# Reading a nanobody interface with a prophage protein

Target, a prophage protein: MKDLTLKFADRADFSAFMESIGYYDDESMQGDILIDVIGNVYKETGELTEDGEPVCVKEDGYFVNVRIINDAKKSSIFDKYAIVVEHQLRGWM

Starting nanobody binder, numbered sequentially along the chain: EVQLVESGGGLVQAGESLRLSCAASGSTGFITLMGWYRQPPGKQREGVAAIYYNGSTDYAESVKGRFAISKANAKNTVYLQMNSLRPEDTAVYYCKVNRGDWNYWGQGTQVTVSS

Co-folded model of the target and the binder:
């Protein structure tokens, strides 16, 4: 079992990828690869508004967590999009 | 489009239980994940529990053993049973549904746990 964080340019990029691998038409793949769409991520800049609220900006990208139940060999289809993350605050444990 | 209707929030005392529900309707198609996030006062939204298409579940460490996520597939409904509630569980709880490559959010339901 392997967990990956994927970064796409936007939702359309992710949608095209999912279509290209035939995920929604393949029950075997659906059983082996679990999808958690995170979407847009926002980060505090360290600045405050006039009212004292944190100023946030959208992080570049569209984020998706995947869990590969079976074999790390299946992770190669994600290589183009996989990123190294040091923080798991957006995902599940 | 998918519409989410949340219910079950409220004001309770520490040690009590609540059960949240979230019903998905509309073009529900293939749902890959249903789950719950929460936003405590003055903090960022955090994941609480998720249930995947295959029925497997994940929980935040702070709620393991106290909260239980479940679903009724025929109703496209996800539940969060919250037991042994603590004041730090006070937050707005949001339902999240992944349908295909989209994620959808409910409007949120307030849970307040007094000591």
């Amino acid at each position: 079992m392997k967990d990956l964080t994927l970064k796409f340019a936007d939702r359309a990029d992710f949608s095209a990828f999912m279509e290209s691998i035939g995920y929604y038409d393949d029950e075997s793949m659906q059983g082996d690869i679990l999808i958690d769409v995170i979407g847009n991520v926002y980060k505090e800049t360290g600045e405050l508004t006039e009212d004292g609220e944190p100023v946030c900006v959208k992080e570049d990208g569209y984020f998706v967590n995947v869990r590969i139940i079976n074999d790390a060999k299946k992770s190669s289809i994600f290589d183009k999009y996989a990123i190294v993350v040091e923080h798991q605050l957006r995902g599940w444990m | 489009e998918v519409q989410l209707v949340e219910s079950g929030g409220g004001l309770v005392q520490a040690g009590e239980s609540l059960r949240l529900s979230c019903a998905a309707s509309g073009s529900t198609g293939f749902i890959t994940l249903m789950g719950w996030y929460r936003q405590p006062p003055g903090k960022q939204r955090e994941g609480v529990a998720a249930i995947y298409y295959n029925g497997s579940t994940d929980y935040a460490e702070s709620v393991k053993g106290r909260f239980a996520i479940s679903k009724a597939n025929a109703k496209n409904t996800v539940y969060l049973q919250m037991n042994s509630l603590r004041p730090e569980d006070t937050a707005v709880y949001y339902c999240k549904v992944n349908r295909g490559d989209w994620n959808y959010w409910g409007q949120g339901t307030q849970v307040t746990v007094s000591s």

Every structure and binding outcome here is a computational prediction rather than a measurement.

## The CDR2 region and its neighbours

Trial 1. Does L33M+Y52F+Y59D improve on the starting binder?

Prediction: No, it is a step backward. Binder Met33 and Phe52 still rest against target Asp36 and Leu34, respectively, and binder position 59 still only grazes target Met93. Elsewhere, binder Tyr53 gains contact with target Gln30, while binder Arg45 nears target Arg90. Those two positive charges may repel, but the mutated residues' own contacts do not explain the loss.

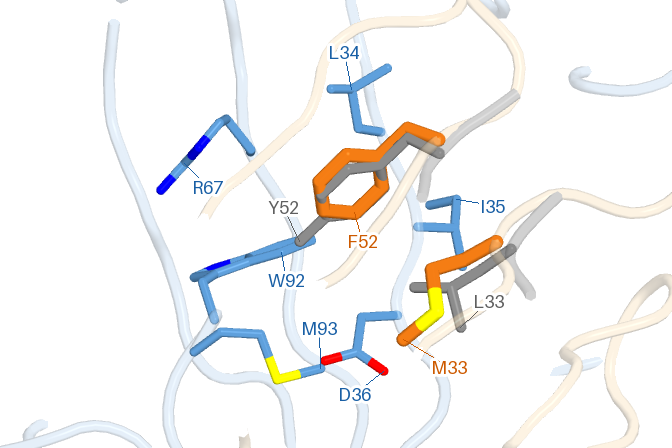
Y52F+L33M near target Leu34 and Asp36, with old side chains gray, new ones orange and target residues blue. Here and below, any dashes link polar atoms that lie close in one sampled model; some don't hold up in repeat predictions, and the text doesn't count them.

Trial 2. What is the verdict on D58W+Y59K+W102R?

Prediction: Neutral, so the starting design remains the incumbent, the best so far. Binder position 58 trades a salt bridge with target Arg67 and contact with Trp92 for packing against Arg90. Binder Lys59 finds no lasting partner, and Arg102 stays against target Arg11 despite their like charges. Tryptophan's flat ring suits arginine, so the new packing may offset the costs.

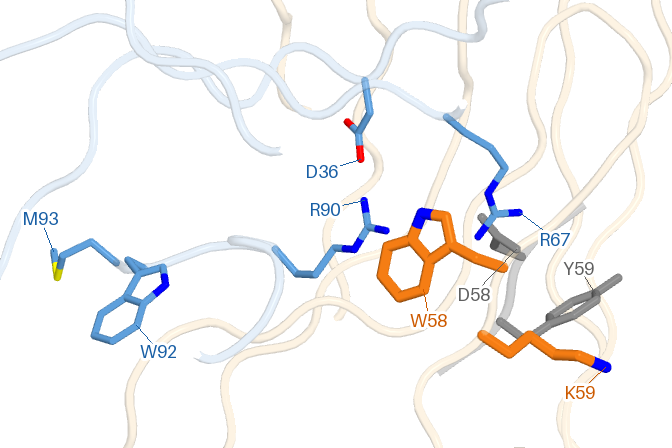
D58W+Y59K near target Arg67, Arg90 and Trp92.

Trial 3. If we make Y53R+S56T+D101S, do we lose affinity?

Prediction: No, we gain it, and this variant becomes the incumbent. Binder Thr56, a methyl group larger than serine, now packs against target Leu34, while Arg53 only skims target Gln30, as tyrosine did. Binder Ser101 gives up aspartate's contacts with target Ser15, meets Arg11, and keeps both the Phe14 contact and a backbone hydrogen bond to Tyr62. A better fit at either 56 or 101 could account for the gain.

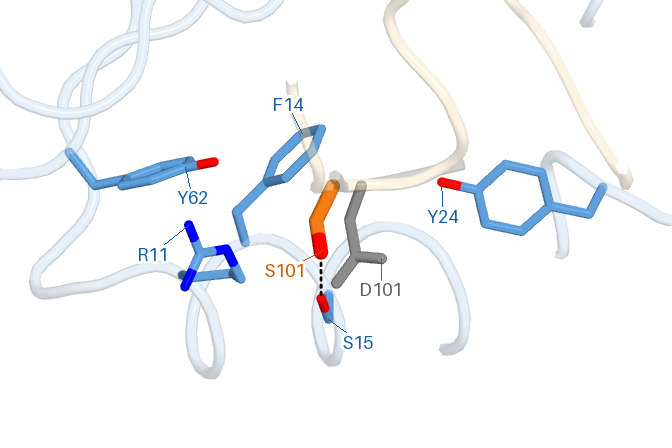
D101S among target Arg11, Phe14, Ser15 and Tyr62.

## Along the target strand and beside Tyr24

Trial 4. Is K96D+N98W an improvement over the incumbent?

Prediction: No, it is a large step backward, with no reliable binding pose. In the incumbent, binder Lys96 forms a salt bridge with target Asp36, and both Lys96 and Asn98 hydrogen-bond to the backbone of target Val37. Aspartate would put negative charge beside negative charge, and tryptophan may crowd the strand.

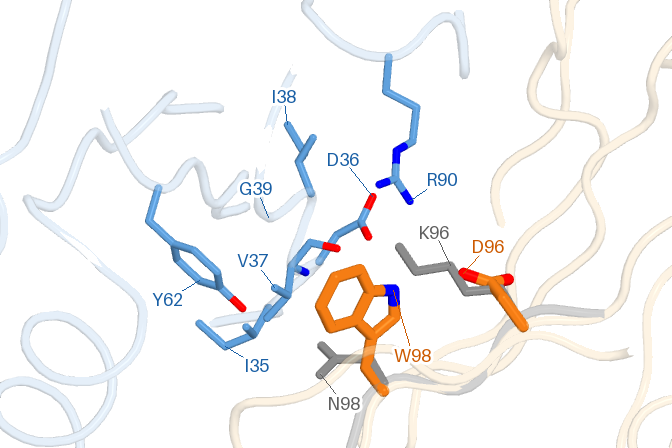
K96D+N98W laid onto the earlier pose, near target Asp36 and Val37.

Trial 5. How should we judge T32Y+N54D+W102R?

Prediction: Strongly detrimental, and the binder cannot be placed with confidence. Beforehand, binder Thr32 lies against target Ile35, binder Asn54 touches target Leu34 and bonds to the Gly31 backbone, and binder Trp102 meets target Arg11. Because W102R was part of a neutral combination earlier, suspicion leans toward bulk at 32 or charge at 54.

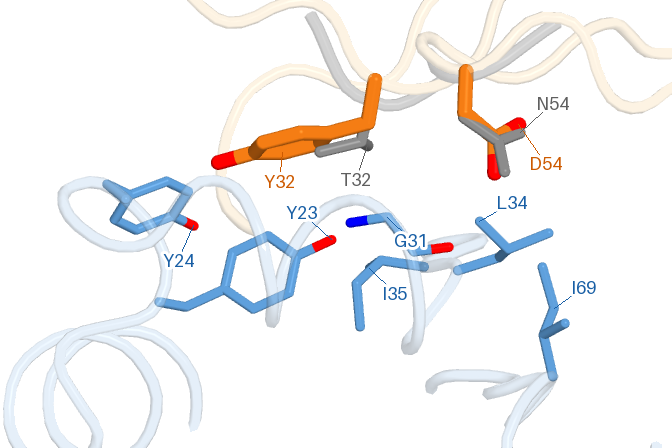
T32Y+N54D laid onto the earlier pose, near target Gly31, Leu34 and Ile35.

Trial 6. Does Y59F+G100E cost us affinity?

Prediction: No, affinity rises, and both mutations are carried forward. Binder Gly100 only brushes target Phe14, Tyr24 and Val37, whereas Glu100 packs against Tyr24. Glutamate's methylene groups can lie against an aromatic ring, which plausibly helps. Binder Phe59 remains marginal, near target Trp92, though its share cannot be separated.

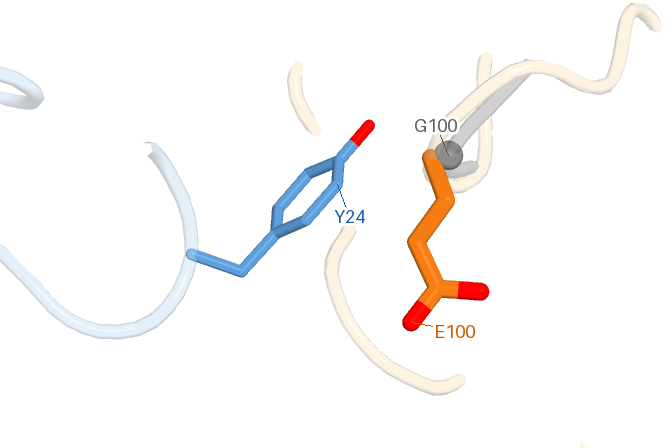
G100E beside target Tyr24.

Trial 7. Does L33F+N103H bind better than the incumbent?

Prediction: No, far worse, and no dependable pose emerges. The incumbent's Leu33 rests on target Asp36, and its Asn103 hydrogen-bonds to the backbone of target Ile38. Both replacements bring rigid rings, which may not fit so close to the strand.

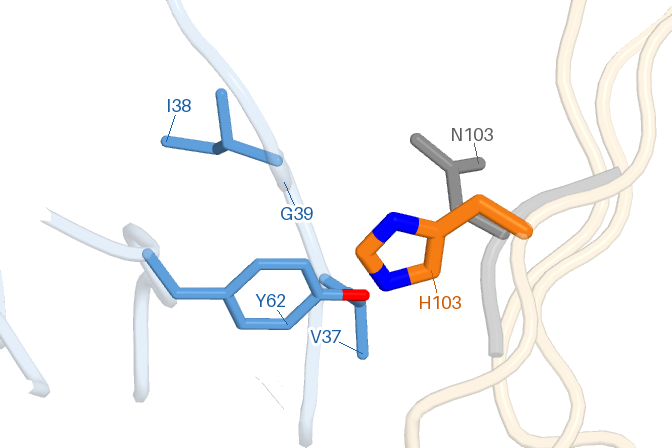
N103H laid onto the earlier pose, near target Val37 and Ile38.

## Around target Leu34 and the helix at Phe14

Trial 8. What is the verdict on F30R+N54D+D58Y?

Prediction: Strongly detrimental. Binder Arg30 loses phenylalanine's packing against target Tyr23, Tyr24 and Gln30, and binder Asp54 leaves target Leu34. Binder Tyr58 touches target Leu34, Arg67 and Trp92 but cannot form the salt bridge. Binder Thr32 also lets go of target Ile35, so the losses appear to outweigh a few new contacts in CDR3.

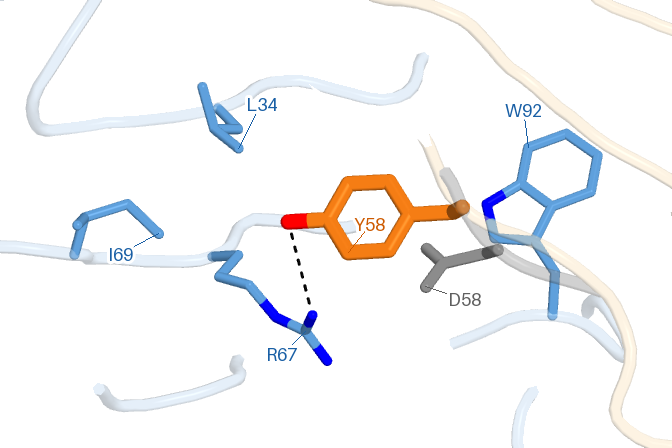
D58Y near target Leu34, Arg67 and Trp92.

Trial 9. If we make Y52V+N54L+K96G, do we lose affinity?

Prediction: Yes, it falls steeply, leaving the pose uncertain. Binder Tyr52 had spanned target Leu34, Ile35 and Asp36, with binder Asn54 also against Leu34. Valine has much less reach, and glycine at binder position 96 removes the charge that pairs with target Asp36. Either loss could be serious.

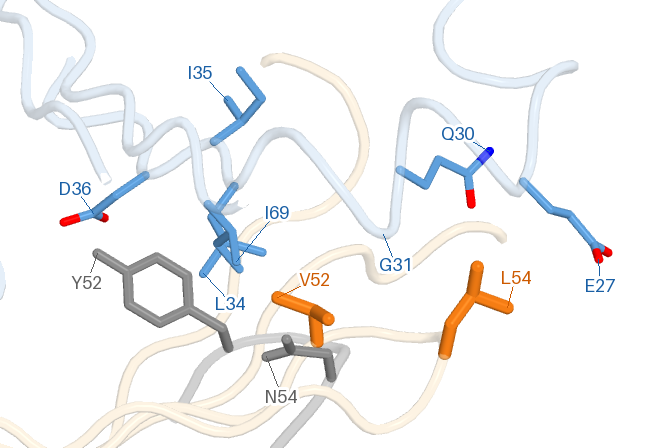
Y52V+N54L near target Leu34, Ile35 and Asp36.

Trial 10. Is Y52K+S101M an advance on the incumbent?

Prediction: No, it is a major setback, without a trustworthy pose. Lysine replaces the binder's ring on the strand with a flexible, charged chain. The incumbent's Ser101 nestles among target Arg11, Phe14 and Ser15 and hydrogen-bonds to Arg11. Methionine lacks the hydroxyl and may be too long for that space.

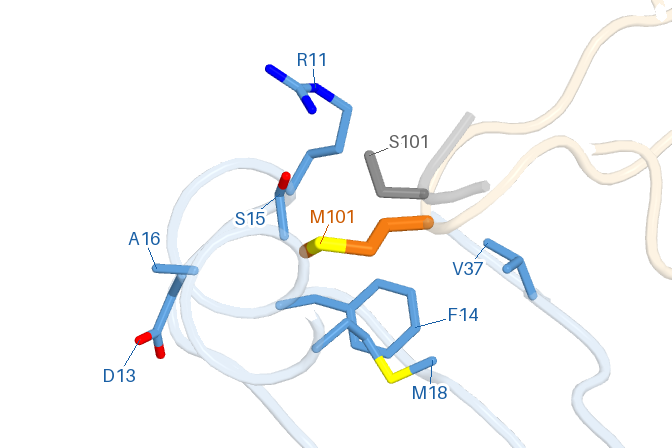
S101M laid onto the earlier pose, near target Arg11, Phe14 and Ser15.

Trial 11. What do we make of Y52S+N103S?

Prediction: Highly detrimental. Binder Ser52 only grazes target Gln30, Gly31 and Leu34, and binder Ser103 bonds to the backbone of target Val37 instead of Ile38. The binder shifts, gaining some contacts while its Phe30 leaves target Tyr23 and Gln30. This suggests that the original side chains help hold it in register.

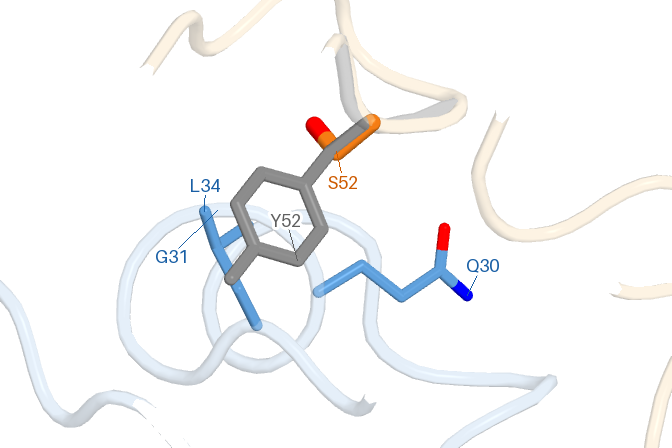
Y52S near target Gln30, Gly31 and Leu34, with the old binder laid onto the new pose.

Trial 12. Do we give up affinity with Y52R+S101F?

Prediction: Yes, a great deal, and no convincing pose remains. Arginine may be a poor substitute for the binder's tyrosine against nonpolar target Leu34 and Ile35, and phenylalanine may crowd the helix at target Phe14. As in trial 10, the two positions change together, so neither can be blamed alone.

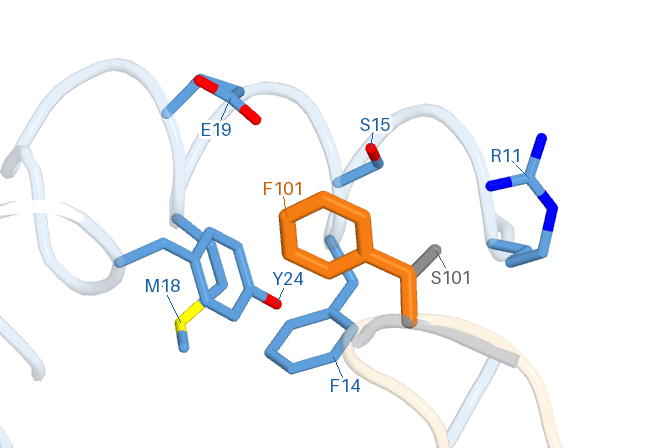
S101F laid onto the earlier pose, near target Arg11, Phe14 and Ser15.

## Facing target Asp36 and Val37

Trial 13. Does L33I+A50S+N98L improve on the incumbent?

Prediction: No, it is far worse. Binder Ile33 still meets target Asp36, but Ser50 loses alanine's contact with target Trp92. Binder Leu98 packs against target Asp36 and Val37 without asparagine's hydrogen bond. The pose moves, breaking hydrogen bonds from binder Thr32 to target Ile35 and from binder Tyr37 to target Arg90, perhaps because the new shapes seat poorly.

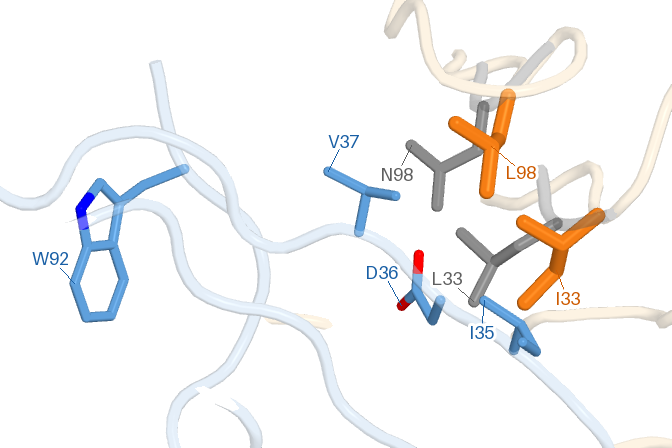
L33I+N98L near target Ile35, Asp36 and Val37.

Trial 14. What is the verdict on A50I+N98V?

Prediction: Beneficial, making this the new incumbent. Binder Val98 also gives up the hydrogen bond to target Val37 but keeps the packing, and binder Asn103 now packs there too. Binder Ile50 leaves target Trp92 and only brushes Asp36. A compact nonpolar residue may suit target Val37, although different accompanying mutations prevent a clean comparison of valine with leucine.

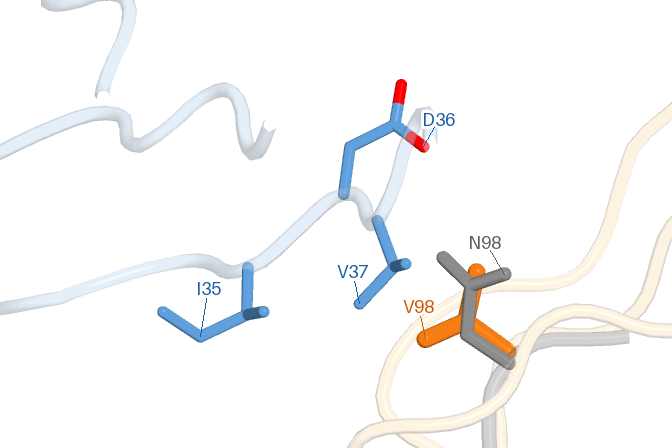
N98V near target Ile35, Asp36 and Val37.

Trial 15. If we make F30L+Y52E+F59R, does affinity fall?

Prediction: Yes, sharply, and the binder has no well-defined placement. The incumbent's Phe59 has no lasting target contact, but its Phe30 lies against target Tyr24 and Gln30, and its Tyr52 against target Leu34 and Ile35. Losing those two rings is the likelier cause, especially with glutamate brought near nonpolar residues and target Asp36.

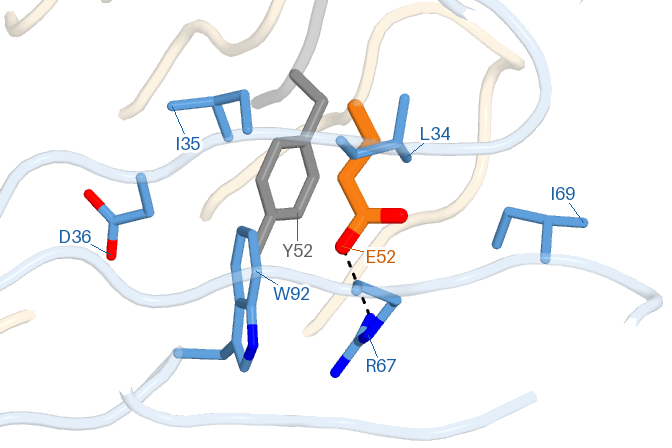
Y52E near target Leu34, Ile35 and Asp36.

Trial 16. Is L33H+W102Q a better binder than the incumbent?

Prediction: No, it is a long step backward. Binder His33 stays on target Asp36 and adds a hydrogen bond to the Ile35 backbone, while binder Gln102 stays on target Arg11. However, binder Thr32, Gln44 and Asn103 lose their hydrogen bonds to target Ile35, Glu44 and Ile38, respectively. The new bond apparently cannot make up for that disruption.

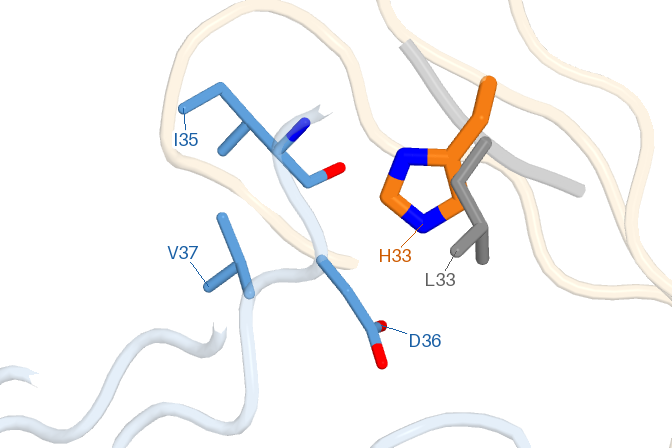
L33H near target Ile35, Asp36 and Val37.

Trial 17. How does L33N+W102E+N103I fare?

Prediction: It is detrimental. Binder Asn33 only skims the strand where leucine packed, and Ile103 touches target Val37 but cannot reproduce asparagine's bonds to the target backbone. Binder Glu102 hardly reaches target Arg11, a reminder that opposite charges do not guarantee a salt bridge.

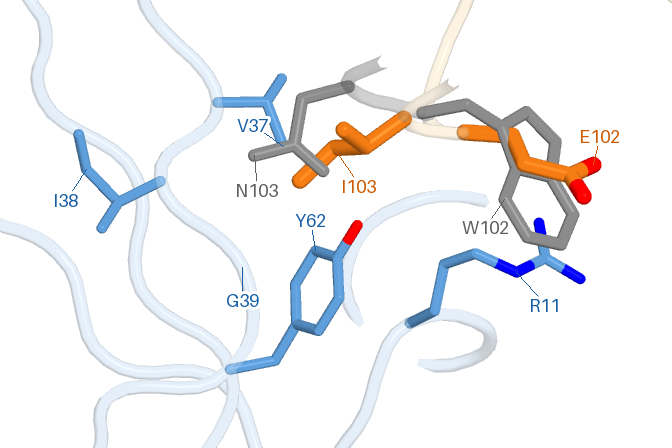
W102E+N103I near target Arg11, Val37 and Ile38.

## Target Arg67 and the helical patches

Trial 18. Does F30W+D58G cost us affinity?

Prediction: Yes, affinity falls. Binder Trp30 keeps contact with target Tyr24 and Gln30 and adds Tyr23. But binder Gly58 forfeits the salt bridge with target Arg67, and binder Thr32 loses its bond to target Ile35. Any benefit from the larger ring seems too small to compensate.

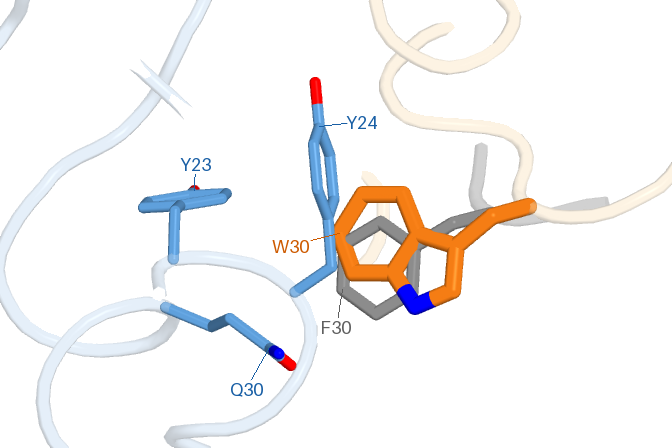
F30W near target Tyr23, Tyr24 and Gln30.

Trial 19. Is D58N+S101G an improvement over the incumbent?

Prediction: No, it is much worse. Uncharged binder Asn58 only brushes target Arg67 and Arg90. Binder Gly101 retains the backbone bond to target Tyr62 but loses serine's hydrogen bond to Arg11 and its packing against the helix. These small chemical changes appear to loosen separate parts of the interface at once.

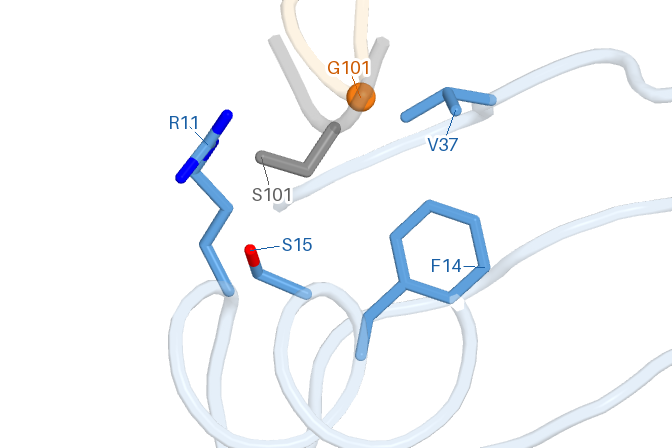
S101G near target Arg11, Phe14 and Ser15.

## The whole interface

The best design is the incumbent from trial 14, carrying A50I+Y53R+S56T+Y59F+N98V+G100E+D101S. It is predicted to bind far better than the start, with a confidently modelled interface.

Final sequence: EVQLVESGGGLVQAGESLRLSCAASGSTGFITLMGWYRQPPGKQREGVAIIYRNGTTDFAESVKGRFAISKANAKNTVYLQMNSLRPEDTAVYYCKVVRESWNYWGQGTQVTVSS

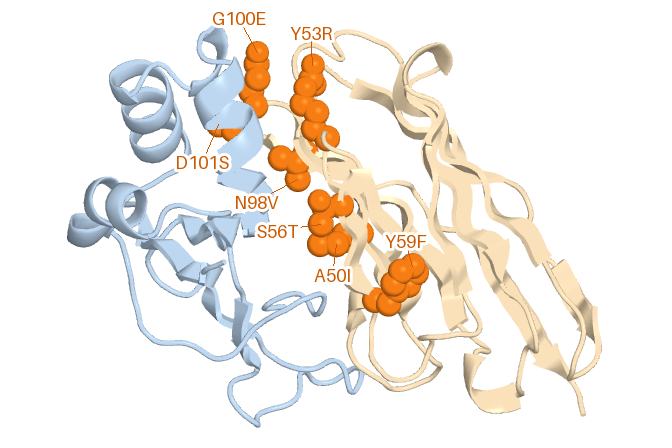
The final complex, with the target pale blue, the binder pale orange and side chains that differ from the start as orange spheres.

What does this target want from a binder? Every trial combines mutations, so preferences at single positions are inferences. Along the target strand from Leu34 to Ile38, the predictions favor an aromatic ring at binder position 52, leucine at 33, and positive Lys96 opposite target Asp36. They also favor binder Thr32 and Asn103 for hydrogen bonds to the strand's backbone, and compact Thr56 and Val98 for packing.

Around that core, they favor a small hydroxyl side chain at binder position 101 against target Arg11, Phe14 and Ser15, with binder Phe30 and Glu100 against target Tyr24. Binder Asp58 pairs with target Arg67 and binder Trp102 rests on target Arg11, although one variant replacing both comes out level.

The predictions argue against small or charged residues at binder position 52, loss of the positive charge at 96, bulk or glycine at 101, and replacing Leu33, Asn54 or Asn103. They favor adding contacts while the existing hydrogen bonds to the target strand's Ile35 and Ile38 stay intact.